Engineer: The target is a cold shock domain-containing protein from Pseudomonas.

Target sequence: MNDLLQGRVAWFDTDQAFGCILGANGVSFLLQGRHLLDPGTPPCRGQVYQFKPVYRKNAWWALQASPLLPLPDELTVGVPDDHPN

Starting nanobody: QVQLVESGGGLVQAGGSLRLSCAASGFISSYSISGWYRQAPGKQRELVAAIYGGGDTYYADFVKGRFTISRGNAKNTVYLQMNSLSVEDTAVYYCATLVYNKAENDFDLYWGQGTQVTVSS

This is the structural model for those sequences.
Amino acid sequence: MNDLLQGRVAWFDTDQAFGCILGANGVSFLLQGRHLLDPGTPPCRGQVYQFKPVYRKNAWWALQASPLLPLPDELTVGVPDDHPN
Amino acid sequence: QVQLVESGGGLVQAGGSLRLSCAASGFISSYSISGWYRQAPGKQRELVAAIYGGGDTYYADFVKGRFTISRGNAKNTVYLQMNSLSVEDTAVYYCATLVYNKAENDFDLYWGQGTQVTVSS
Repeated sequence: MNDLLQGRVAWFDTDQAFGCILGANGVSFLLQGRHLLDPGTPPCRGQVYQFKPVYRKNAWWALQASPLLPLPDELTVGVPDDHPN
Repeated sequence: QVQLVESGGGLVQAGGSLRLSCAASGFISSYSISGWYRQAPGKQRELVAAIYGGGDTYYADFVKGRFTISRGNAKNTVYLQMNSLSVEDTAVYYCATLVYNKAENDFDLYWGQGTQVTVSS
């Protein structure tokens, strides 16, 4: 499908389930929790999301939004490997 | 219905400061999420700052600590304090507010008409 875009989560308010994705061209896309493909995993700042861009209510919106990469596990990244390479 | 009115724009010398205000006229029935956008001629409208949750903020990278978004005590006014302005900050600045509509379980999006900020060298 040639109508999907990618962007990074700029911010997301978990209490109101609303946020914003910043696209590569500087365009902002509003993101509602109900438009997440997996609403059980809220977006985090910096995550890359794929979404269907829709223009309505005089703004761009991100629909059918899903992460392209797993949410980073900061604890796993910081744990020393006991099997040195 | 909510109408947003921006004010505080104008002409300022580089290095100067301006404070933009966005006042909502009309009834707001729920907590809102607010932001400032800007659009220079020939460019796309870009997010400058947002305020959400209990006062959490977001700033675009180009802000570089120079701007501060805040709410007034009554939560019907949003401010953008702009310091250390440069010619690259010249644009029309728009406020936007998302107001939760409980009857429709959805957000209504409102835009102001814009206020011009012009920074001279």

Analyst: All the structures and binding outcomes we discuss are computed predictions, not assay measurements.

Engineer: Numbering sequentially along each chain, does mutating the binder's tyrosine 58 to asparagine and leucine 98 to glutamate weaken or strengthen binding?

Analyst: It greatly weakens predicted binding, leaving no reliable pose. In the starting design, Tyr58 in CDR2 rests against the target's Ala10 and Trp11, and Leu98 in CDR3 against its Phe18. Polar replacements probably suit these hydrophobic partners poorly, though their effects can't be separated here.

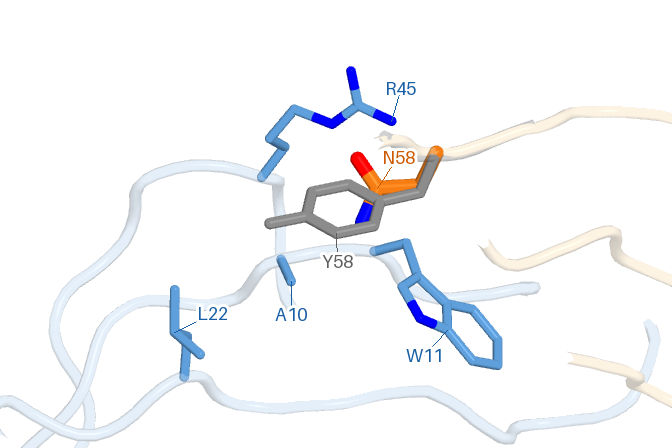
Tyrosine 58 to asparagine, overlaid on the earlier pose, with the old side chain gray, the new one orange, and target Ala10, Trp11, Leu22 and Arg45 blue. Throughout, dashed lines are the polar contacts of just the one model drawn; only those that persist from model to model count as bonds in the text.

Engineer: Is aspartate 106 to arginine, with phenylalanine 107 to asparagine, deleterious to binding?

Analyst: Yes, severely, and no convincing complex is predicted. In CDR3, Asp106 hydrogen-bonds to the target's Gln32 and forms a salt bridge with its Arg34, while Phe107 lies against target Gln16 and Phe18. Charge repulsion and lost aromatic packing could both contribute.

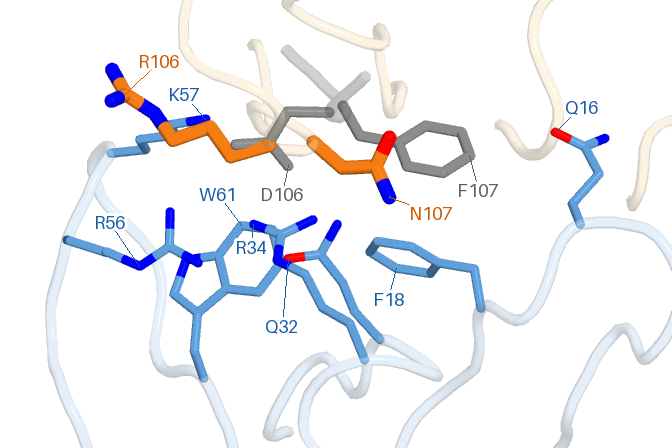
Aspartate 106 to arginine and phenylalanine 107 to asparagine, overlaid on the earlier pose near target Gln16, Phe18, Gln32 and Arg34.

Engineer: Does tyrosine 58 to serine improve complementarity at the interface?

Analyst: No, predicted binding worsens sharply. This mutation alone leaves the binder's placement uncertain, presumably because serine is too small to cover the target's Ala10 and Trp11 as the ring does.

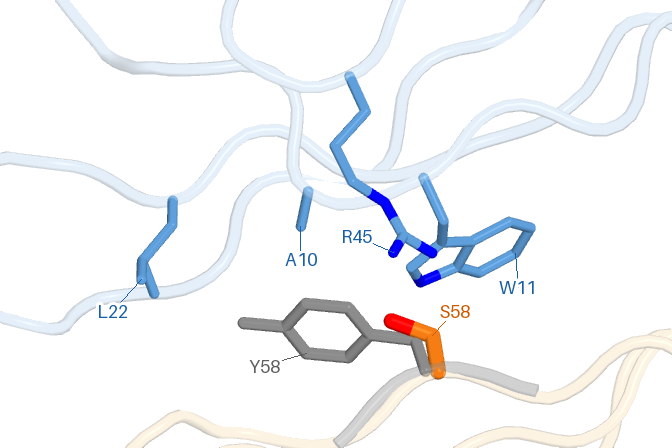
Tyrosine 58 to serine, overlaid on the earlier pose near target Ala10 and Trp11.

Engineer: Should isoleucine 33 to threonine, with aspartate 106 to arginine, be considered a gain-of-binding design?

Analyst: No, it loses much of its predicted binding and has no dependable pose. Ile33 in CDR1 nestles against the target's Trp11, Gln16 and Phe18. Threonine offers less hydrophobic surface, but the accompanying charge reversal near target Arg34 might explain the loss by itself.

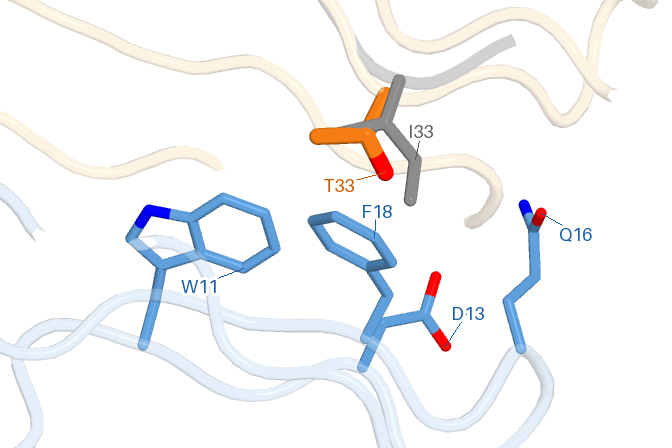
Isoleucine 33 to threonine, overlaid on the earlier pose near target Trp11, Gln16 and Phe18.

Engineer: For tyrosine 31 to serine with aspartate 108 to isoleucine, which way does binding move?

Analyst: Steeply downward in the prediction, with no settled arrangement. Tyr31 in CDR1 leans on the target's Gln16, while Asp108 in CDR3 only grazes its Lys57. Removing a negative charge near that lysine may matter, but neither mutation is isolated.

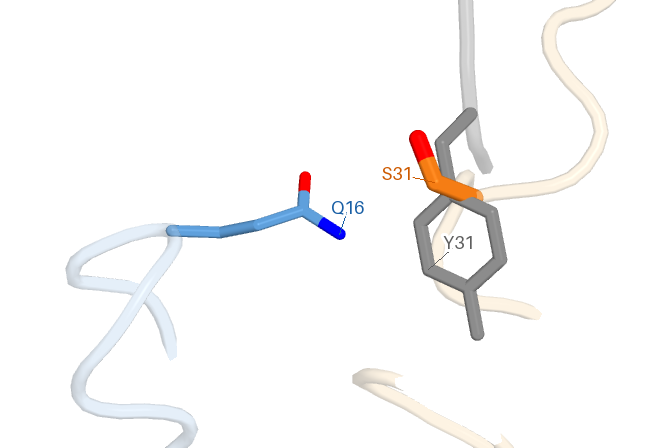
Tyrosine 31 to serine, overlaid on the earlier pose beside target Gln16.

Engineer: Is the interaction likely to be reinforced by tyrosine 52 to phenylalanine?

Analyst: No, it is predicted to be badly undermined, and the pose becomes uncertain. Tyr52 in CDR2 sits against the target's Trp11 and Asp13. Phenylalanine lacks only the hydroxyl, suggesting that a polar group matters near that aspartate, although the packing alone doesn't explain so large a loss.

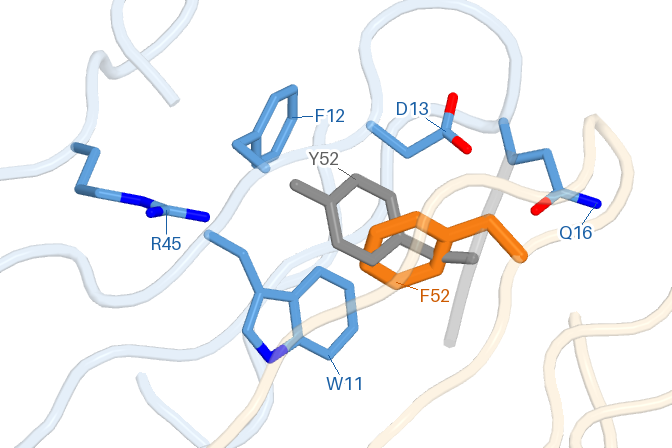
Tyrosine 52 to phenylalanine, with target Trp11, Phe12 and Asp13.

Engineer: Does tyrosine 52 to lysine weaken or strengthen binding?

Analyst: It weakens modelled binding greatly, with no trustworthy pose. Lysine could in principle pair with the target's Asp13, but a flexible charged chain is probably a poor substitute for a ring against its Trp11.

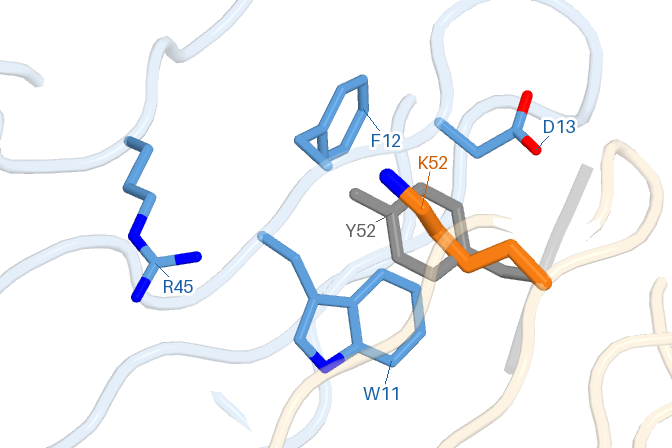
Tyrosine 52 to lysine, with target Trp11, Phe12 and Asp13.

Engineer: Is leucine 109 to valine deleterious to binding?

Analyst: No, it is predicted to be advantageous, and this design replaces the start as the current lead. Leucine at this CDR3 position contacts the target's Lys57 and Trp61; valine keeps Trp61. Elsewhere, binder Glu104 and Asp106 gain salt bridges to target Lys57 and Arg56 respectively, and binder Asn105 gains a backbone hydrogen bond to target Arg34. Binder Phe107 loses its packing against target Gln16. The shorter side chain may let the loop settle closer to the basic residues.

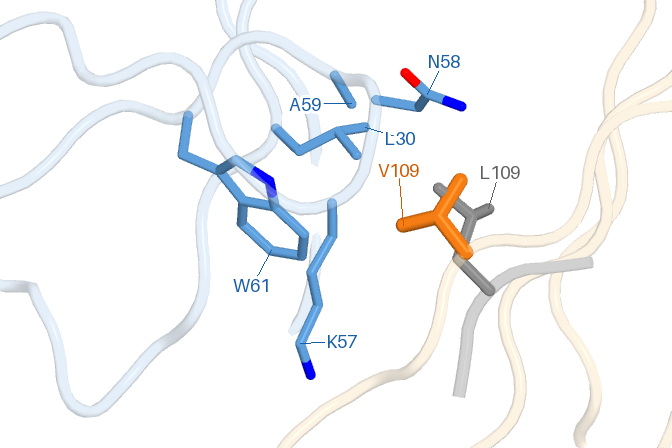
Leucine 109 to valine, with target Leu30, Lys57 and Trp61.

Engineer: Does tyrosine 52 to tryptophan improve complementarity?

Analyst: No, predicted binding is about unchanged, so the current lead keeps tyrosine. Tryptophan preserves packing against the target's Trp11 and Asp13 and hydrogen-bonds to the latter, while binder Asp61 gains a salt bridge to target Arg45. However, binder Asp56 approaches the like-charged Asp13, and binder Tyr31 and Gly53 lose backbone hydrogen bonds to target Gln16 and Asp13. These changes plausibly cancel.

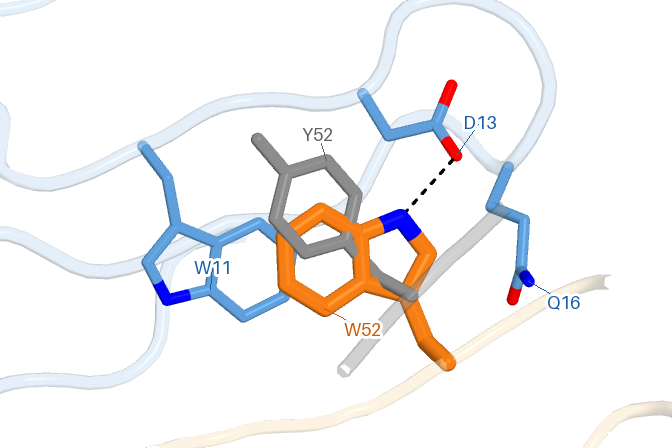
Tyrosine 52 to tryptophan, with target Trp11, Asp13 and Gln16.

Engineer: Should asparagine 105 to glycine, with valine 109 to leucine, count as a gain of binding?

Analyst: No, it loses predicted binding. Glycine gives up the backbone hydrogen bond to the target's Arg34, and leucine trades packing against its Trp61 for glancing contact with its Leu30, Lys57 and Ala59. The salt bridges that arrive with valine also disappear, consistent with valine helping to position CDR3, though glycine's flexibility could contribute.

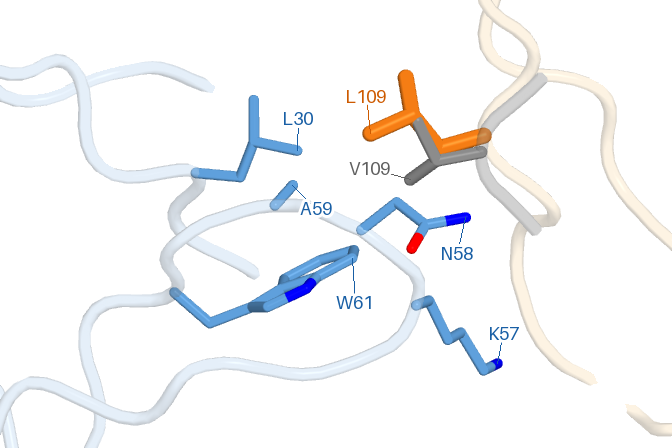
Valine 109 to leucine, with target Leu30, Lys57, Ala59 and Trp61.

Engineer: For glycine 53 to leucine with aspartate 108 to tyrosine, what is the direction of any change?

Analyst: Far downward for predicted binding, with no well-defined complex. In the current lead, Gly53 in CDR2 makes a backbone hydrogen bond to the target's Asp13, and Asp108 forms a salt bridge with its Lys57. Leucine may crowd the former, while tyrosine removes the charge needed for the latter.

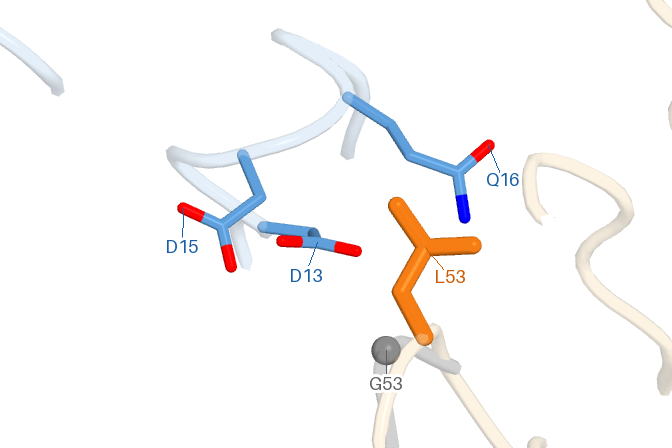
Glycine 53 to leucine, overlaid on the earlier pose near target Asp13, Asp15 and Gln16.

Engineer: Is aspartate 106 to serine likely to reinforce the interaction?

Analyst: No, it is expected to undermine it severely, and no reliable pose remains. The current lead's Asp106 hydrogen-bonds to the target's Gln32 and pairs with its Arg34, Arg56 and Lys57. Serine is polar but neutral, so the negative charge appears central to holding this basic cluster.

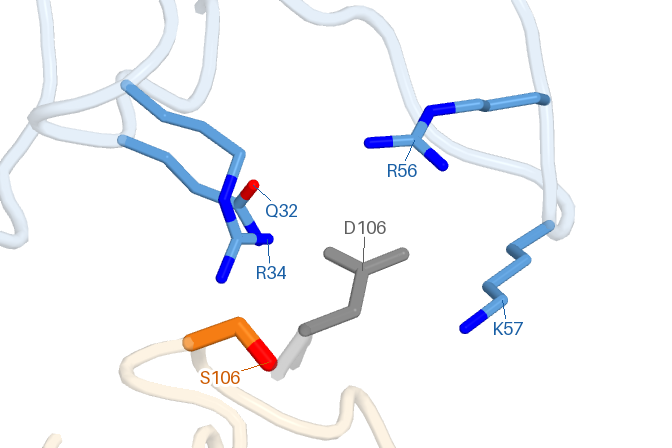
Aspartate 106 to serine, with target Gln32, Arg34, Arg56 and Lys57.

Engineer: Does tyrosine 52 to serine, with glycine 53 to serine, weaken or strengthen binding?

Analyst: It weakens predicted binding greatly. Ser52 hydrogen-bonds to the target's Asp13 and Ser53 to its Gln16, but the ring's packing against target Trp11 and Asp13 is gone, as are the backbone hydrogen bonds from binder positions 31 and 53. The new polar contacts apparently cannot compensate.

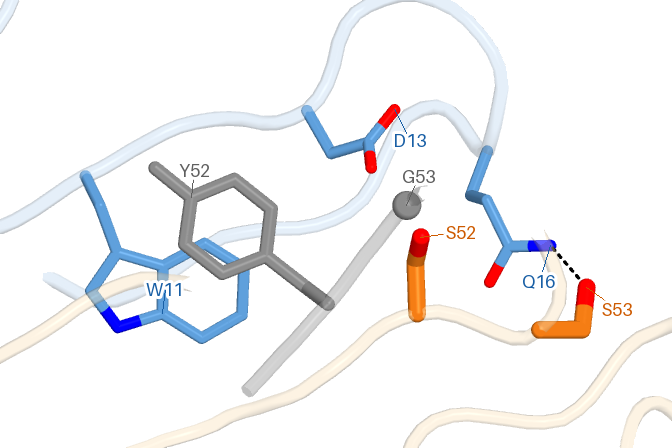
Tyrosine 52 to serine and glycine 53 to serine, with target Trp11, Asp13 and Gln16.

Engineer: Is tyrosine 58 to glutamate deleterious?

Analyst: Yes, strongly so in the prediction, which no longer places the binder with confidence. The current lead's Tyr58 lies against the target's Ala10, Trp11 and Arg45. Glutamate might attract that arginine, but as with serine, losing the ring's broad surface seems to matter more.

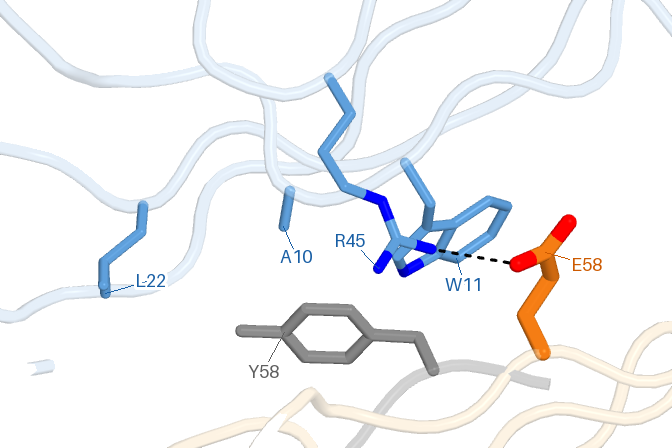
Tyrosine 58 to glutamate, with target Ala10, Trp11 and Arg45.

Engineer: Does serine 32 to aspartate improve complementarity?

Analyst: No, computed binding is essentially unchanged, and the current lead stays. Either residue at this CDR1 position only brushes the target's Gln16, so the added charge probably has little to act on.

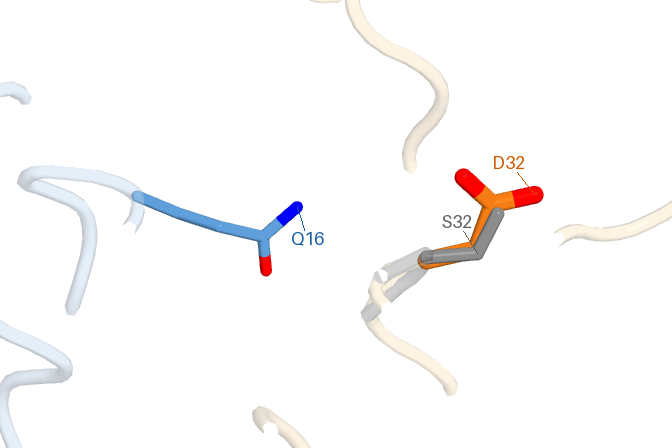
Serine 32 to aspartate, beside target Gln16.

Engineer: Should tyrosine 31 to serine, with valine 99 to glutamine, be considered a gain-of-binding design?

Analyst: Yes, it gains predicted binding and becomes the current lead. Ser31 loses the ring's packing against the target's Gln16 but keeps the backbone hydrogen bond to it. Position 99 in CDR3 has no lasting target contact before or after, so the contacts don't explain the gain. It does hint that the earlier loss involving Ser31 owes more to replacing binder Asp108, although the backgrounds differ.

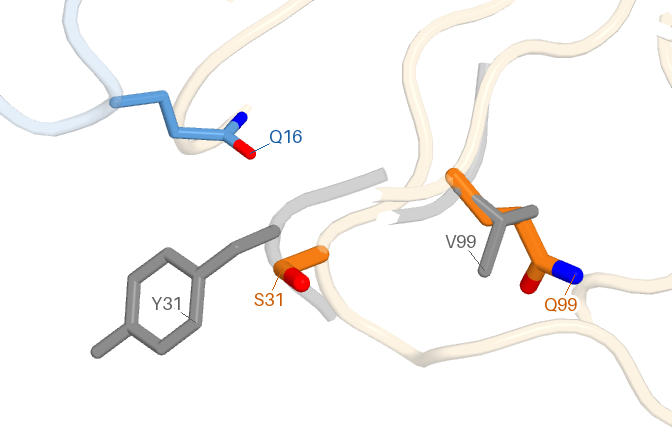
Tyrosine 31 to serine and valine 99 to glutamine, with target Gln16.

Engineer: For serine 32 to alanine with leucine 98 to isoleucine, which way does binding move?

Analyst: Upward: predicted binding improves, and both mutations are kept. Neither serine nor alanine at 32 consistently touches the target, and Ile98 meets the target's Phe18 and Leu30 just as leucine does. The binder's framework Leu47 gains contact with target Leu22. A subtly better fit is plausible, but neither mutation can be credited alone.

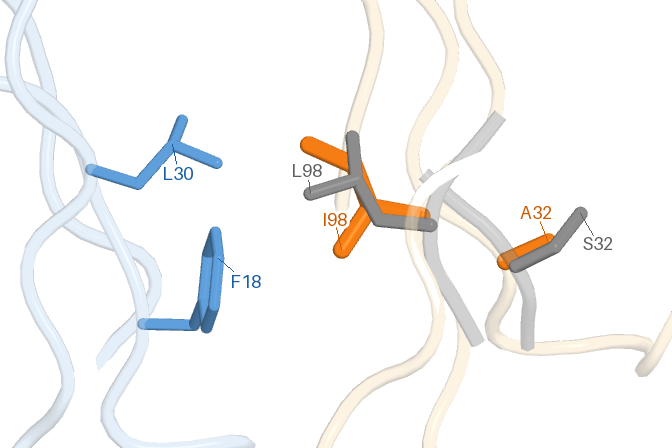
Serine 32 to alanine and leucine 98 to isoleucine, with target Phe18 and Leu30.

Engineer: Which design is best overall?

Analyst: The one combining tyrosine 31 to serine, serine 32 to alanine, leucine 98 to isoleucine, valine 99 to glutamine and leucine 109 to valine. Its predicted binding is far better than the start's, and its interface is modelled with confidence.

Final sequence: QVQLVESGGGLVQAGGSLRLSCAASGFISSSAISGWYRQAPGKQRELVAAIYGGGDTYYADFVKGRFTISRGNAKNTVYLQMNSLSVEDTAVYYCATIQYNKAENDFDVYWGQGTQVTVSS

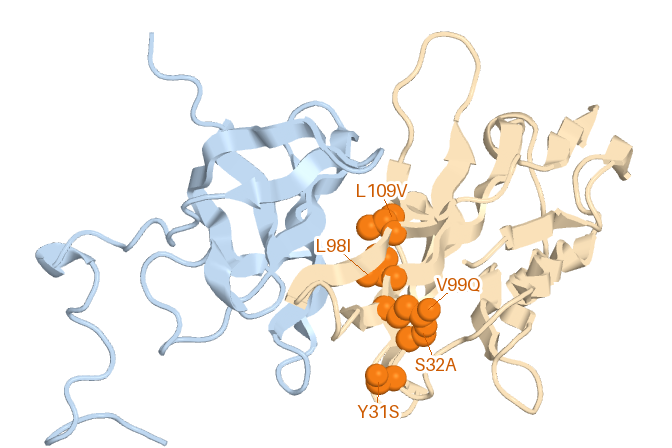
The whole final complex, with the target pale blue, the binder pale orange, and side chains that differ from the start as orange spheres.

Engineer: What does this target want from a binder?

Analyst: The predictions favor aromatic side chains at binder positions 52 and 58, around the target's Trp11. Tyrosine suits 58, while 52 seems to need a ring that can also donate a hydrogen bond, either tyrosine or tryptophan. Binder Ile33, Ile98 and Phe107 give hydrophobic cover to target Phe18, and a compact valine at 109 suits target Trp61.

They also favor negative charge facing the target's Arg34, Arg56 and Lys57, most clearly from binder Asp106 and probably from Asp108. Keeping binder Gly53 and Asn105, with their backbone hydrogen bonds, looks prudent, although that evidence comes from paired mutations. Binder positions 31 and 32 appear more tolerant. The predictions argue against small or charged replacements at 52 and 58, phenylalanine at 52, and removing or reversing the charge at 106.